User: The target is an ESAT-6-like protein from Actinomycetota.

Target sequence: MTHFTVDSEQVLAANSTIQATINRLQTEVDNLHTNLQGLQNSWQGVAATSFQELVGRWRITATTVQQQLGEVSIALAHAAKQYAEIEQANVRLFL

Starting binder: SEKAEKNAKLAKIAYELAKKLESLTAKKAKLIKAIEKVVKAVGSERAEKLLKRLKAKFKEFVEESNEDIEALIEYIEELLSQ

Structure prediction before any mutation:
């Protein structure tokens, strides 16, 4: 089974894009939370309270998803480093 | 009527924020699909294990969030129709 065909530089580039996207999505979540806080100062009643609680639960779960996305990204970075080290060792063998 | 008009404006803003929550969820789904392709290409056992955990957690997140968001959107729409 030959699954070692991925260039370590391609993995690093993909992972960098993934991390940037993770950070951008987190910024969008933070901006949404700020807008919600502004709305909560003006909007009152049961509907407003229910909405705030929903957004709070959504943010907590979304944060967990963000953390696990980060963990996958770290594992990809480690795999890329291992492949790069193997690639360099192979080059030295044939010099 | 002034109070009702202010409440309608605030409810419309809350509706748009709820739609943005749905959009952010969809963006995360697309990101996870892209990550899955990279993880499969790399073949890292650790990345595959972590991805499996992430997909399970995301599925729970989507199922819980969509029901709550839909219920809230319907409630806001009801308020706006009054």

Expert: Every structure and outcome discussed here is a computational prediction, with no measurement behind it.

User: The first trial is I35R, in the binder's first helix, where the isoleucine rests against target I18. What happens?

Expert: The mutant ranks far worse, and the calculation cannot place it reliably on the target. Arginine probably brings a long, charged side chain into a nonpolar patch with nothing to compensate for burying it. The starting binder remains the working design.

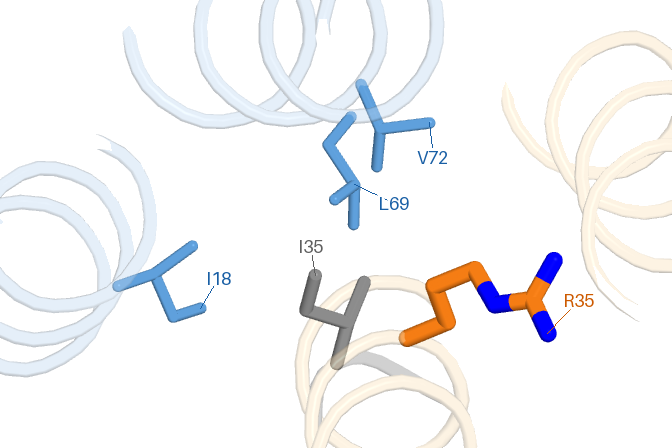
I35R overlaid on the earlier pose near target I18, L69 and V72, with the old side chain gray, the new one orange and target residues blue. In every panel, a dashed line is a polar contact in that particular model; the description keeps to bonds found in a majority of the models.

User: One turn along that helix, binder V39 touches target L76. How does V39F fare?

Expert: Predicted affinity decreases, and no dependable pose emerges. Phenylalanine is hydrophobic too, so the likely problem is fitting a rigid ring into a space suited to valine. V39 stays.

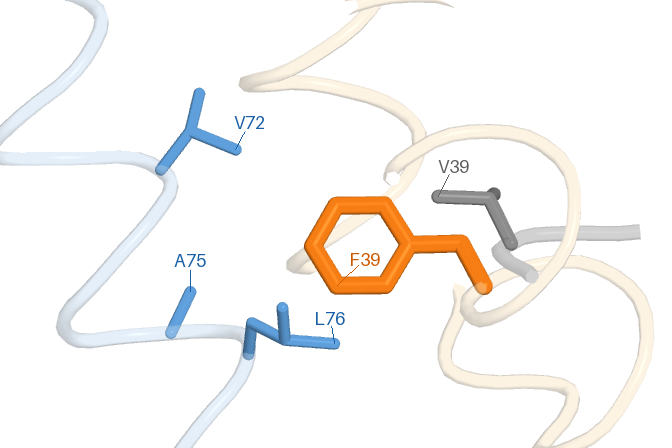
V39F beside target V72, A75 and L76.

User: Binder A14, earlier in the first helix, lies against target W43 and F51. What about A14W?

Expert: It is disfavored by the calculation, which leaves the binding arrangement uncertain. Alanine lets a helix approach aromatic neighbors closely, whereas tryptophan may hold the surfaces apart. The mutation is dropped.

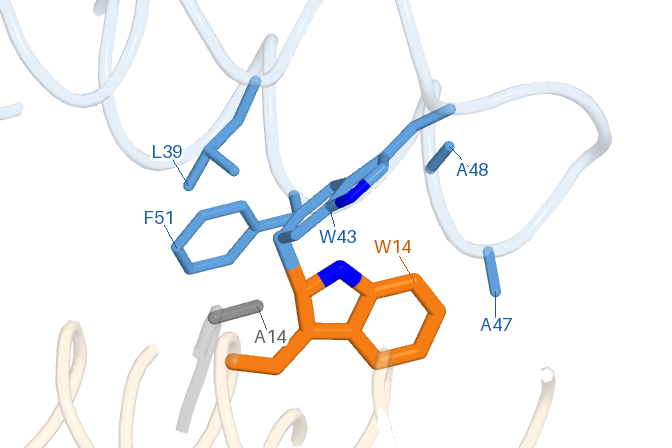
A14W among target L39, W43, A47, A48 and F51.

User: In the binder's second helix, E64 has no consistent contact with the target. What does E64D do?

Expert: It outperforms the working design in silico and is carried forward. The shorter aspartate has no consistent target contact either, so its own interactions do not explain the gain. Elsewhere, binder V38 now meets target I18 and binder I69 meets target W58, which may reflect a small shift in seating.

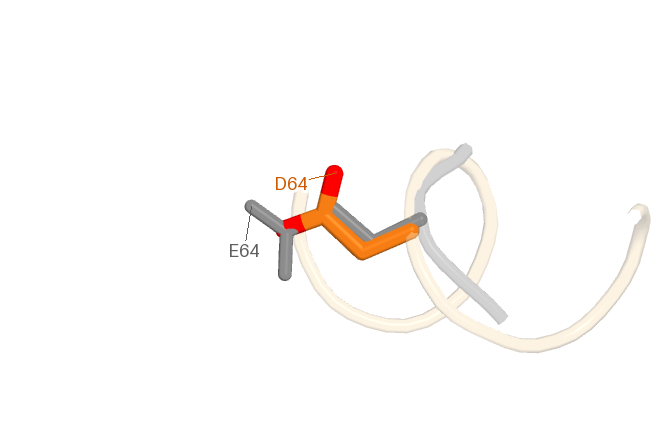
E64D, with no target residue near enough to be drawn.

User: Next is L54F, also in the second helix. This binder leucine nestles against target Q68, L69 and V72.

Expert: The mutant is predicted to bind much more weakly, with no trustworthy model of the complex. A flat, bulky ring presumably cannot fit where the branched leucine does. The working design keeps L54.

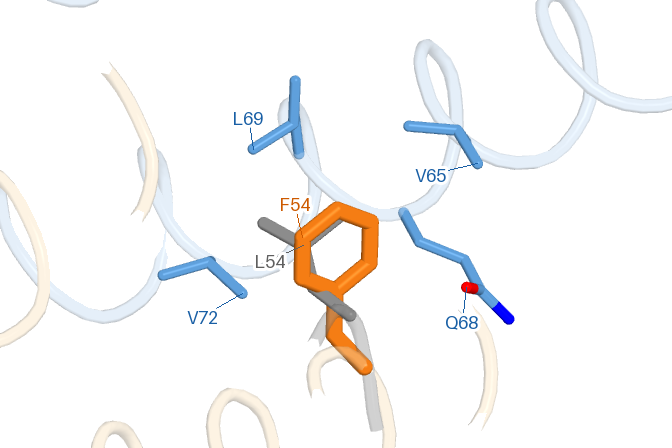
L54F next to target V65, Q68, L69 and V72.

User: What about K28Y and F61Y together? In the binder's first helix, K28 only grazes target L25, V29, A62, V65 and Q66. In the second, F61 sits against target W58, T61, A62 and V65.

Expert: Predicted affinity increases greatly, and both mutations join the working design. Y28 settles against target L25, V65, Q66 and L69 and hydrogen-bonds to Q66. Y61 retains the phenylalanine's contacts and adds a hydrogen bond to target W58. Elsewhere, binder V42, R46 and Y75 gain contacts, while L10 and I13 lose some.

Tyrosine plausibly fills a hollow that lysine left loosely occupied, with its hydroxyl finding a polar partner. This trial alone cannot divide the credit between the two mutations.

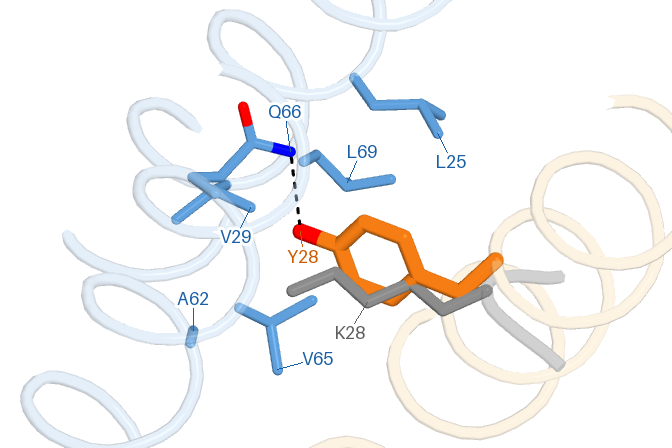
K28Y surrounded by target L25, V29, A62, V65, Q66 and L69.

User: Now R46E with Y61E, both in the second helix. Binder R46 touches target A75, and binder Y61 has the ring contacts and hydrogen bond just described.

Expert: This pair is strongly disfavored by the calculation, so neither is kept. E46 still touches target A75 and hydrogen-bonds to target H78. E61 touches and hydrogen-bonds to target T61, but gives up W58, A62 and V65. Binder L10 and I13 regain contacts, while L17, K27 and V42 lose some. Trading an aromatic ring for a charge on this largely nonpolar surface is a likely cost, although the effect of R46E cannot be separated out.

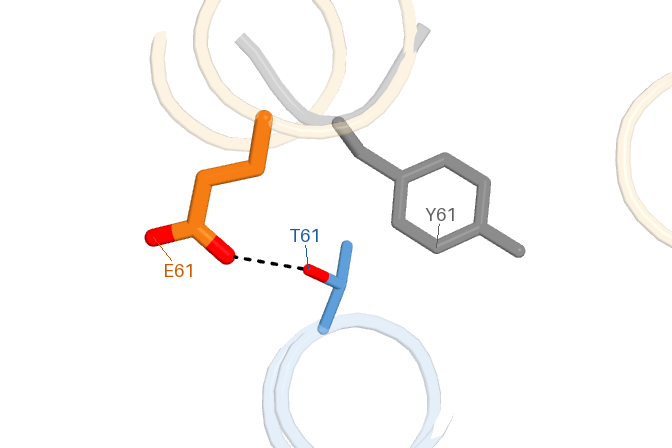
Y61E near target T61, with the previous binder overlaid on the new pose.

User: Further along the second helix, binder D68 leans on target L54. How does D68I compare?

Expert: The mutant is predicted to bind more tightly and becomes the working design. I68 reaches target F51, V55 and W58 as well as L54. That hydrophobic cluster probably suits isoleucine better than a carboxylate, which is costly to strip of water. Binder Y28 also picks up target V29 and binder V39 regains target L76, although binder V42, R46 and L54 lose contacts.

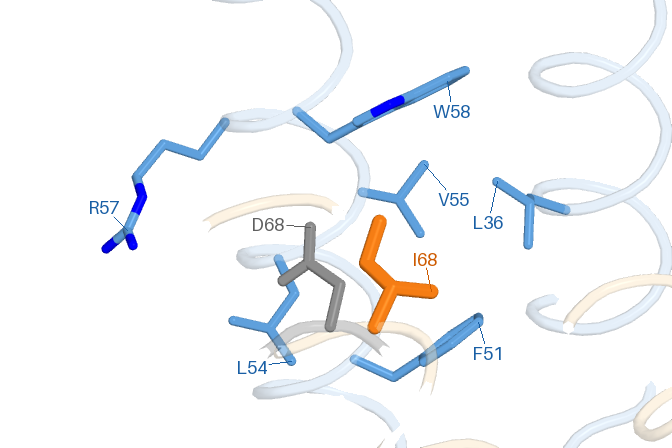
D68I among target L36, F51, L54, V55, R57 and W58.

User: The next trial combines V38A and Y75H. Binder V38, in the first helix, touches target L76, while binder Y75, late in the second, rests on target L39 and W43.

Expert: The ranking hardly moves, and the working design stands. A38 still reaches target L76. H75 keeps target W43, loses L39 and hydrogen-bonds to S42. Binder L10 also meets target S42, and binder I35 meets target V72. Both positions may tolerate smaller residues, or opposing effects may cancel.

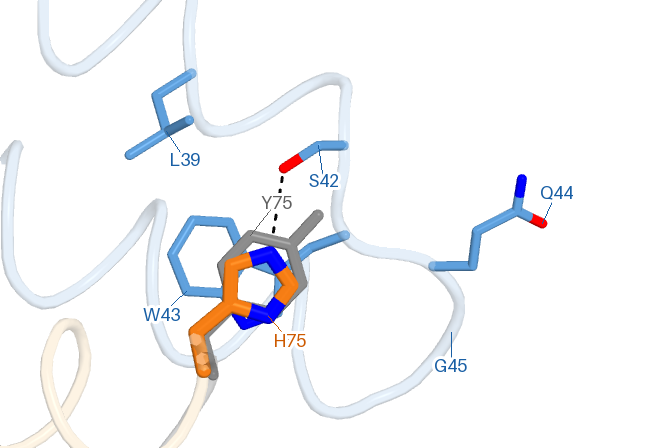
Y75H beside target L39, S42, W43, Q44 and G45.

User: Binder E67, in the second helix, touches target L54 and forms a salt bridge with target R57. What does E67Q change?

Expert: Predicted affinity is essentially unchanged, so E67 stays. Glutamine preserves the contact with target L54 but, being neutral, loses the salt bridge. That ion pair seems to contribute little, perhaps because water competes for both charges.

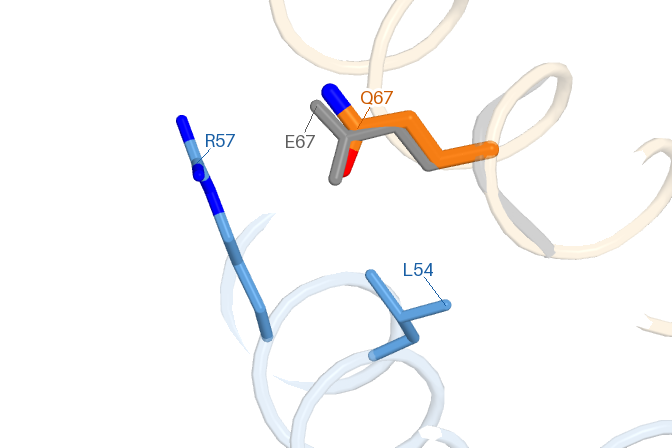
E67Q with target L54 and R57.

User: And A71G? This second-helix alanine of the binder touches target F51.

Expert: It performs about equally in silico and is not adopted. Glycine loses target F51 and merely brushes W43. The methyl group's contact appears dispensable, and glycine's usual tendency to destabilize helices brings no clear penalty here.

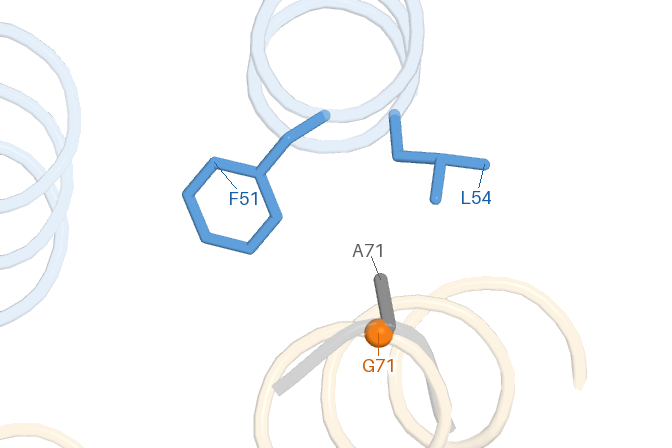
A71G near target F51 and L54.

User: What if binder Y75, resting on target L39 and W43, is changed alone with Y75F?

Expert: The calculation has no real preference, and tyrosine remains. Phenylalanine touches the same target residues, suggesting that the hydroxyl is unnecessary. A backbone hydrogen bond between binder L54 and target Q68 disappears without evident cost.

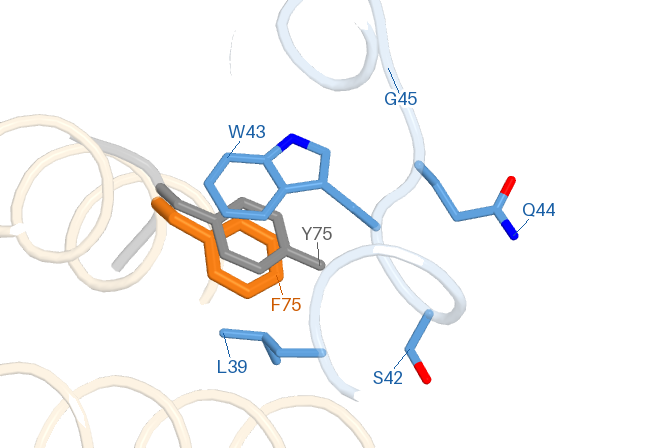
Y75F alongside target L39, S42, W43, Q44 and G45.

User: Then comes D64H. In the current working design, binder D64 does touch target R57 and W58, with a salt bridge to R57 and a hydrogen bond to target T61.

Expert: The two rank about the same, so D64 is retained. Histidine keeps those contacts and the hydrogen bond but loses the salt bridge, while binder K57 gains target T61. Again, pairing a charge with target R57 looks optional. Glutamate ranked below aspartate earlier, which also suggests that negative charge is not the deciding feature.

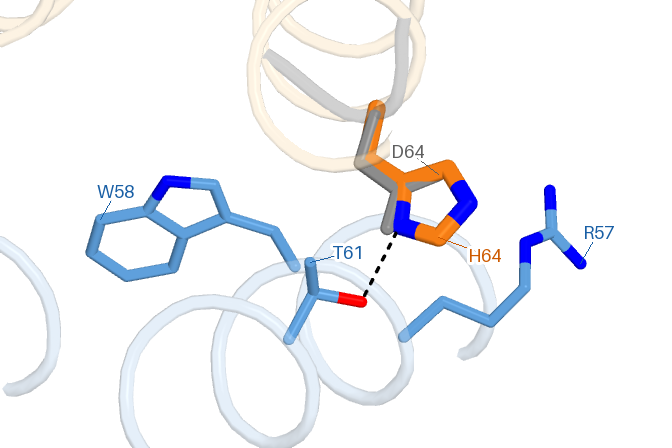
D64H facing target R57, W58 and T61.

User: Y61F restores the binder's original residue. The tyrosine lies against target W58, T61, A62 and V65 and hydrogen-bonds to W58. What is the result?

Expert: Predicted binding stays level, and Y61 is kept. Phenylalanine holds on to target W58, T61 and A62, losing V65 and the hydrogen bond. Binder S65 now hydrogen-bonds to target W58 instead, and binder K57 touches target T61. The hydroxyl thus seems dispensable, which points to K28Y as the main source of the earlier paired gain, though the binder has since acquired D68I.

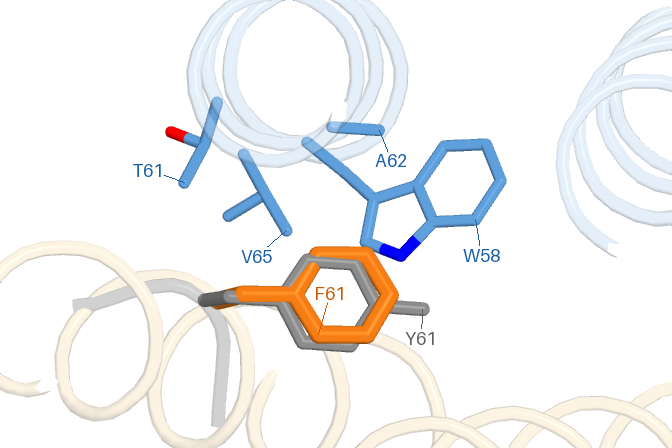
Y61F against target W58, T61, A62 and V65.

User: Back in the first helix, binder I13 only skims target L39. How does I13L do?

Expert: It is neither favored nor disfavored, leaving the working design as it is. Leucine makes firmer contact with target L39, but this spot probably lies too near the rim of the interface to matter much.

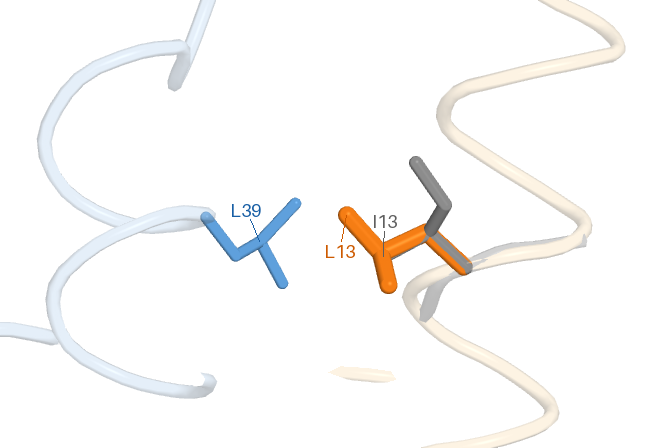
I13L next to target L39.

User: What about L17N with L24W, both in the first helix? Binder L17 contacts target N35, L36 and L39, and binder L24 contacts target E28 and V29.

Expert: The pair underperforms badly in silico and is discarded. N17 touches target L32 and hydrogen-bonds to N35, but loses L36 and L39. W24 lies against target L25 and E28 and loses V29. Binder I13 and L72 gain contacts, while binder K27 loses target L25 and E28, including its salt bridge to E28.

Asparagine may leave hydrophobic surface poorly covered, and tryptophan may crowd out K27. Either or both could account for the drop.

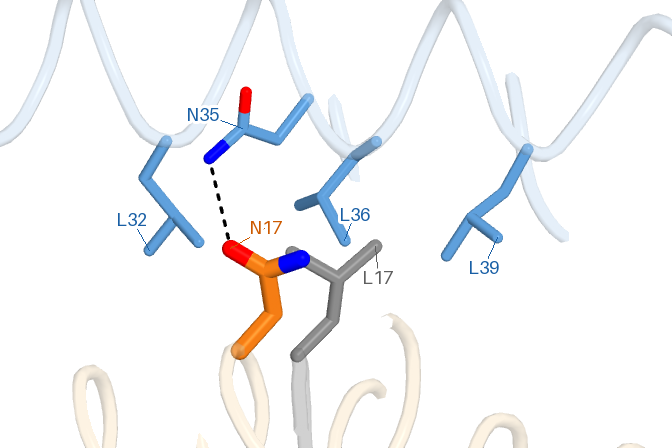
L17N near target L32, N35, L36 and L39.

User: Which design is best overall?

Expert: It is the working design carrying K28Y, F61Y, E64D and D68I. It ranks far better than the starting binder, and its interface is predicted with confidence.

Final sequence: SEKAEKNAKLAKIAYELAKKLESLTAKYAKLIKAIEKVVKAVGSERAEKLLKRLKAKFKEYVEDSNEIIEALIEYIEELLSQ

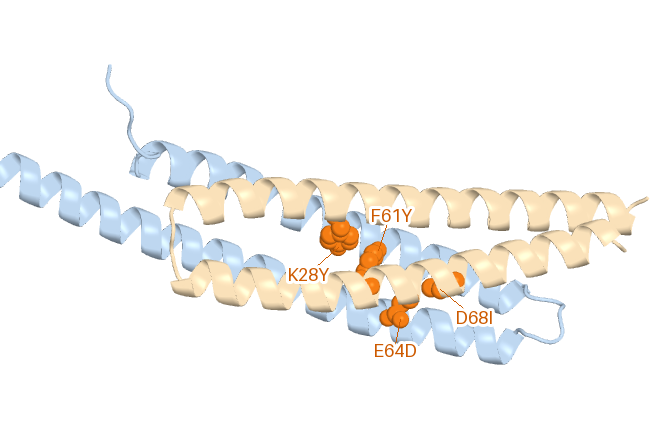
The whole final complex, with the target pale blue, the binder pale orange and side chains that differ from the start as orange spheres.

User: What does this target want from a binder?

Expert: The predictions favor two helices presenting a long, closely fitted hydrophobic face. They favor tyrosine at binder position 28, covering target L25, V29, V65 and L69 and hydrogen-bonding to Q66, and isoleucine at binder 68, against target F51, L54, V55 and W58. At binder 61, either tyrosine or phenylalanine serves over target W58, T61 and A62.

Elsewhere, size appears to matter. The calculation prefers binder A14, V39 and L54 to larger aromatics, and I35 to arginine. Leucines at binder 17 and 24 are worth keeping, though they were only changed together.

Binder positions 13, 67, 71 and 75 tolerate the mutations tried, and 64 accepts aspartate or histidine. Salt bridges to target R57 add little predicted affinity. The predictions argue against forcing rings into snug sites, placing charges on nonpolar patches, and giving up hydrophobic contact for an isolated hydrogen bond.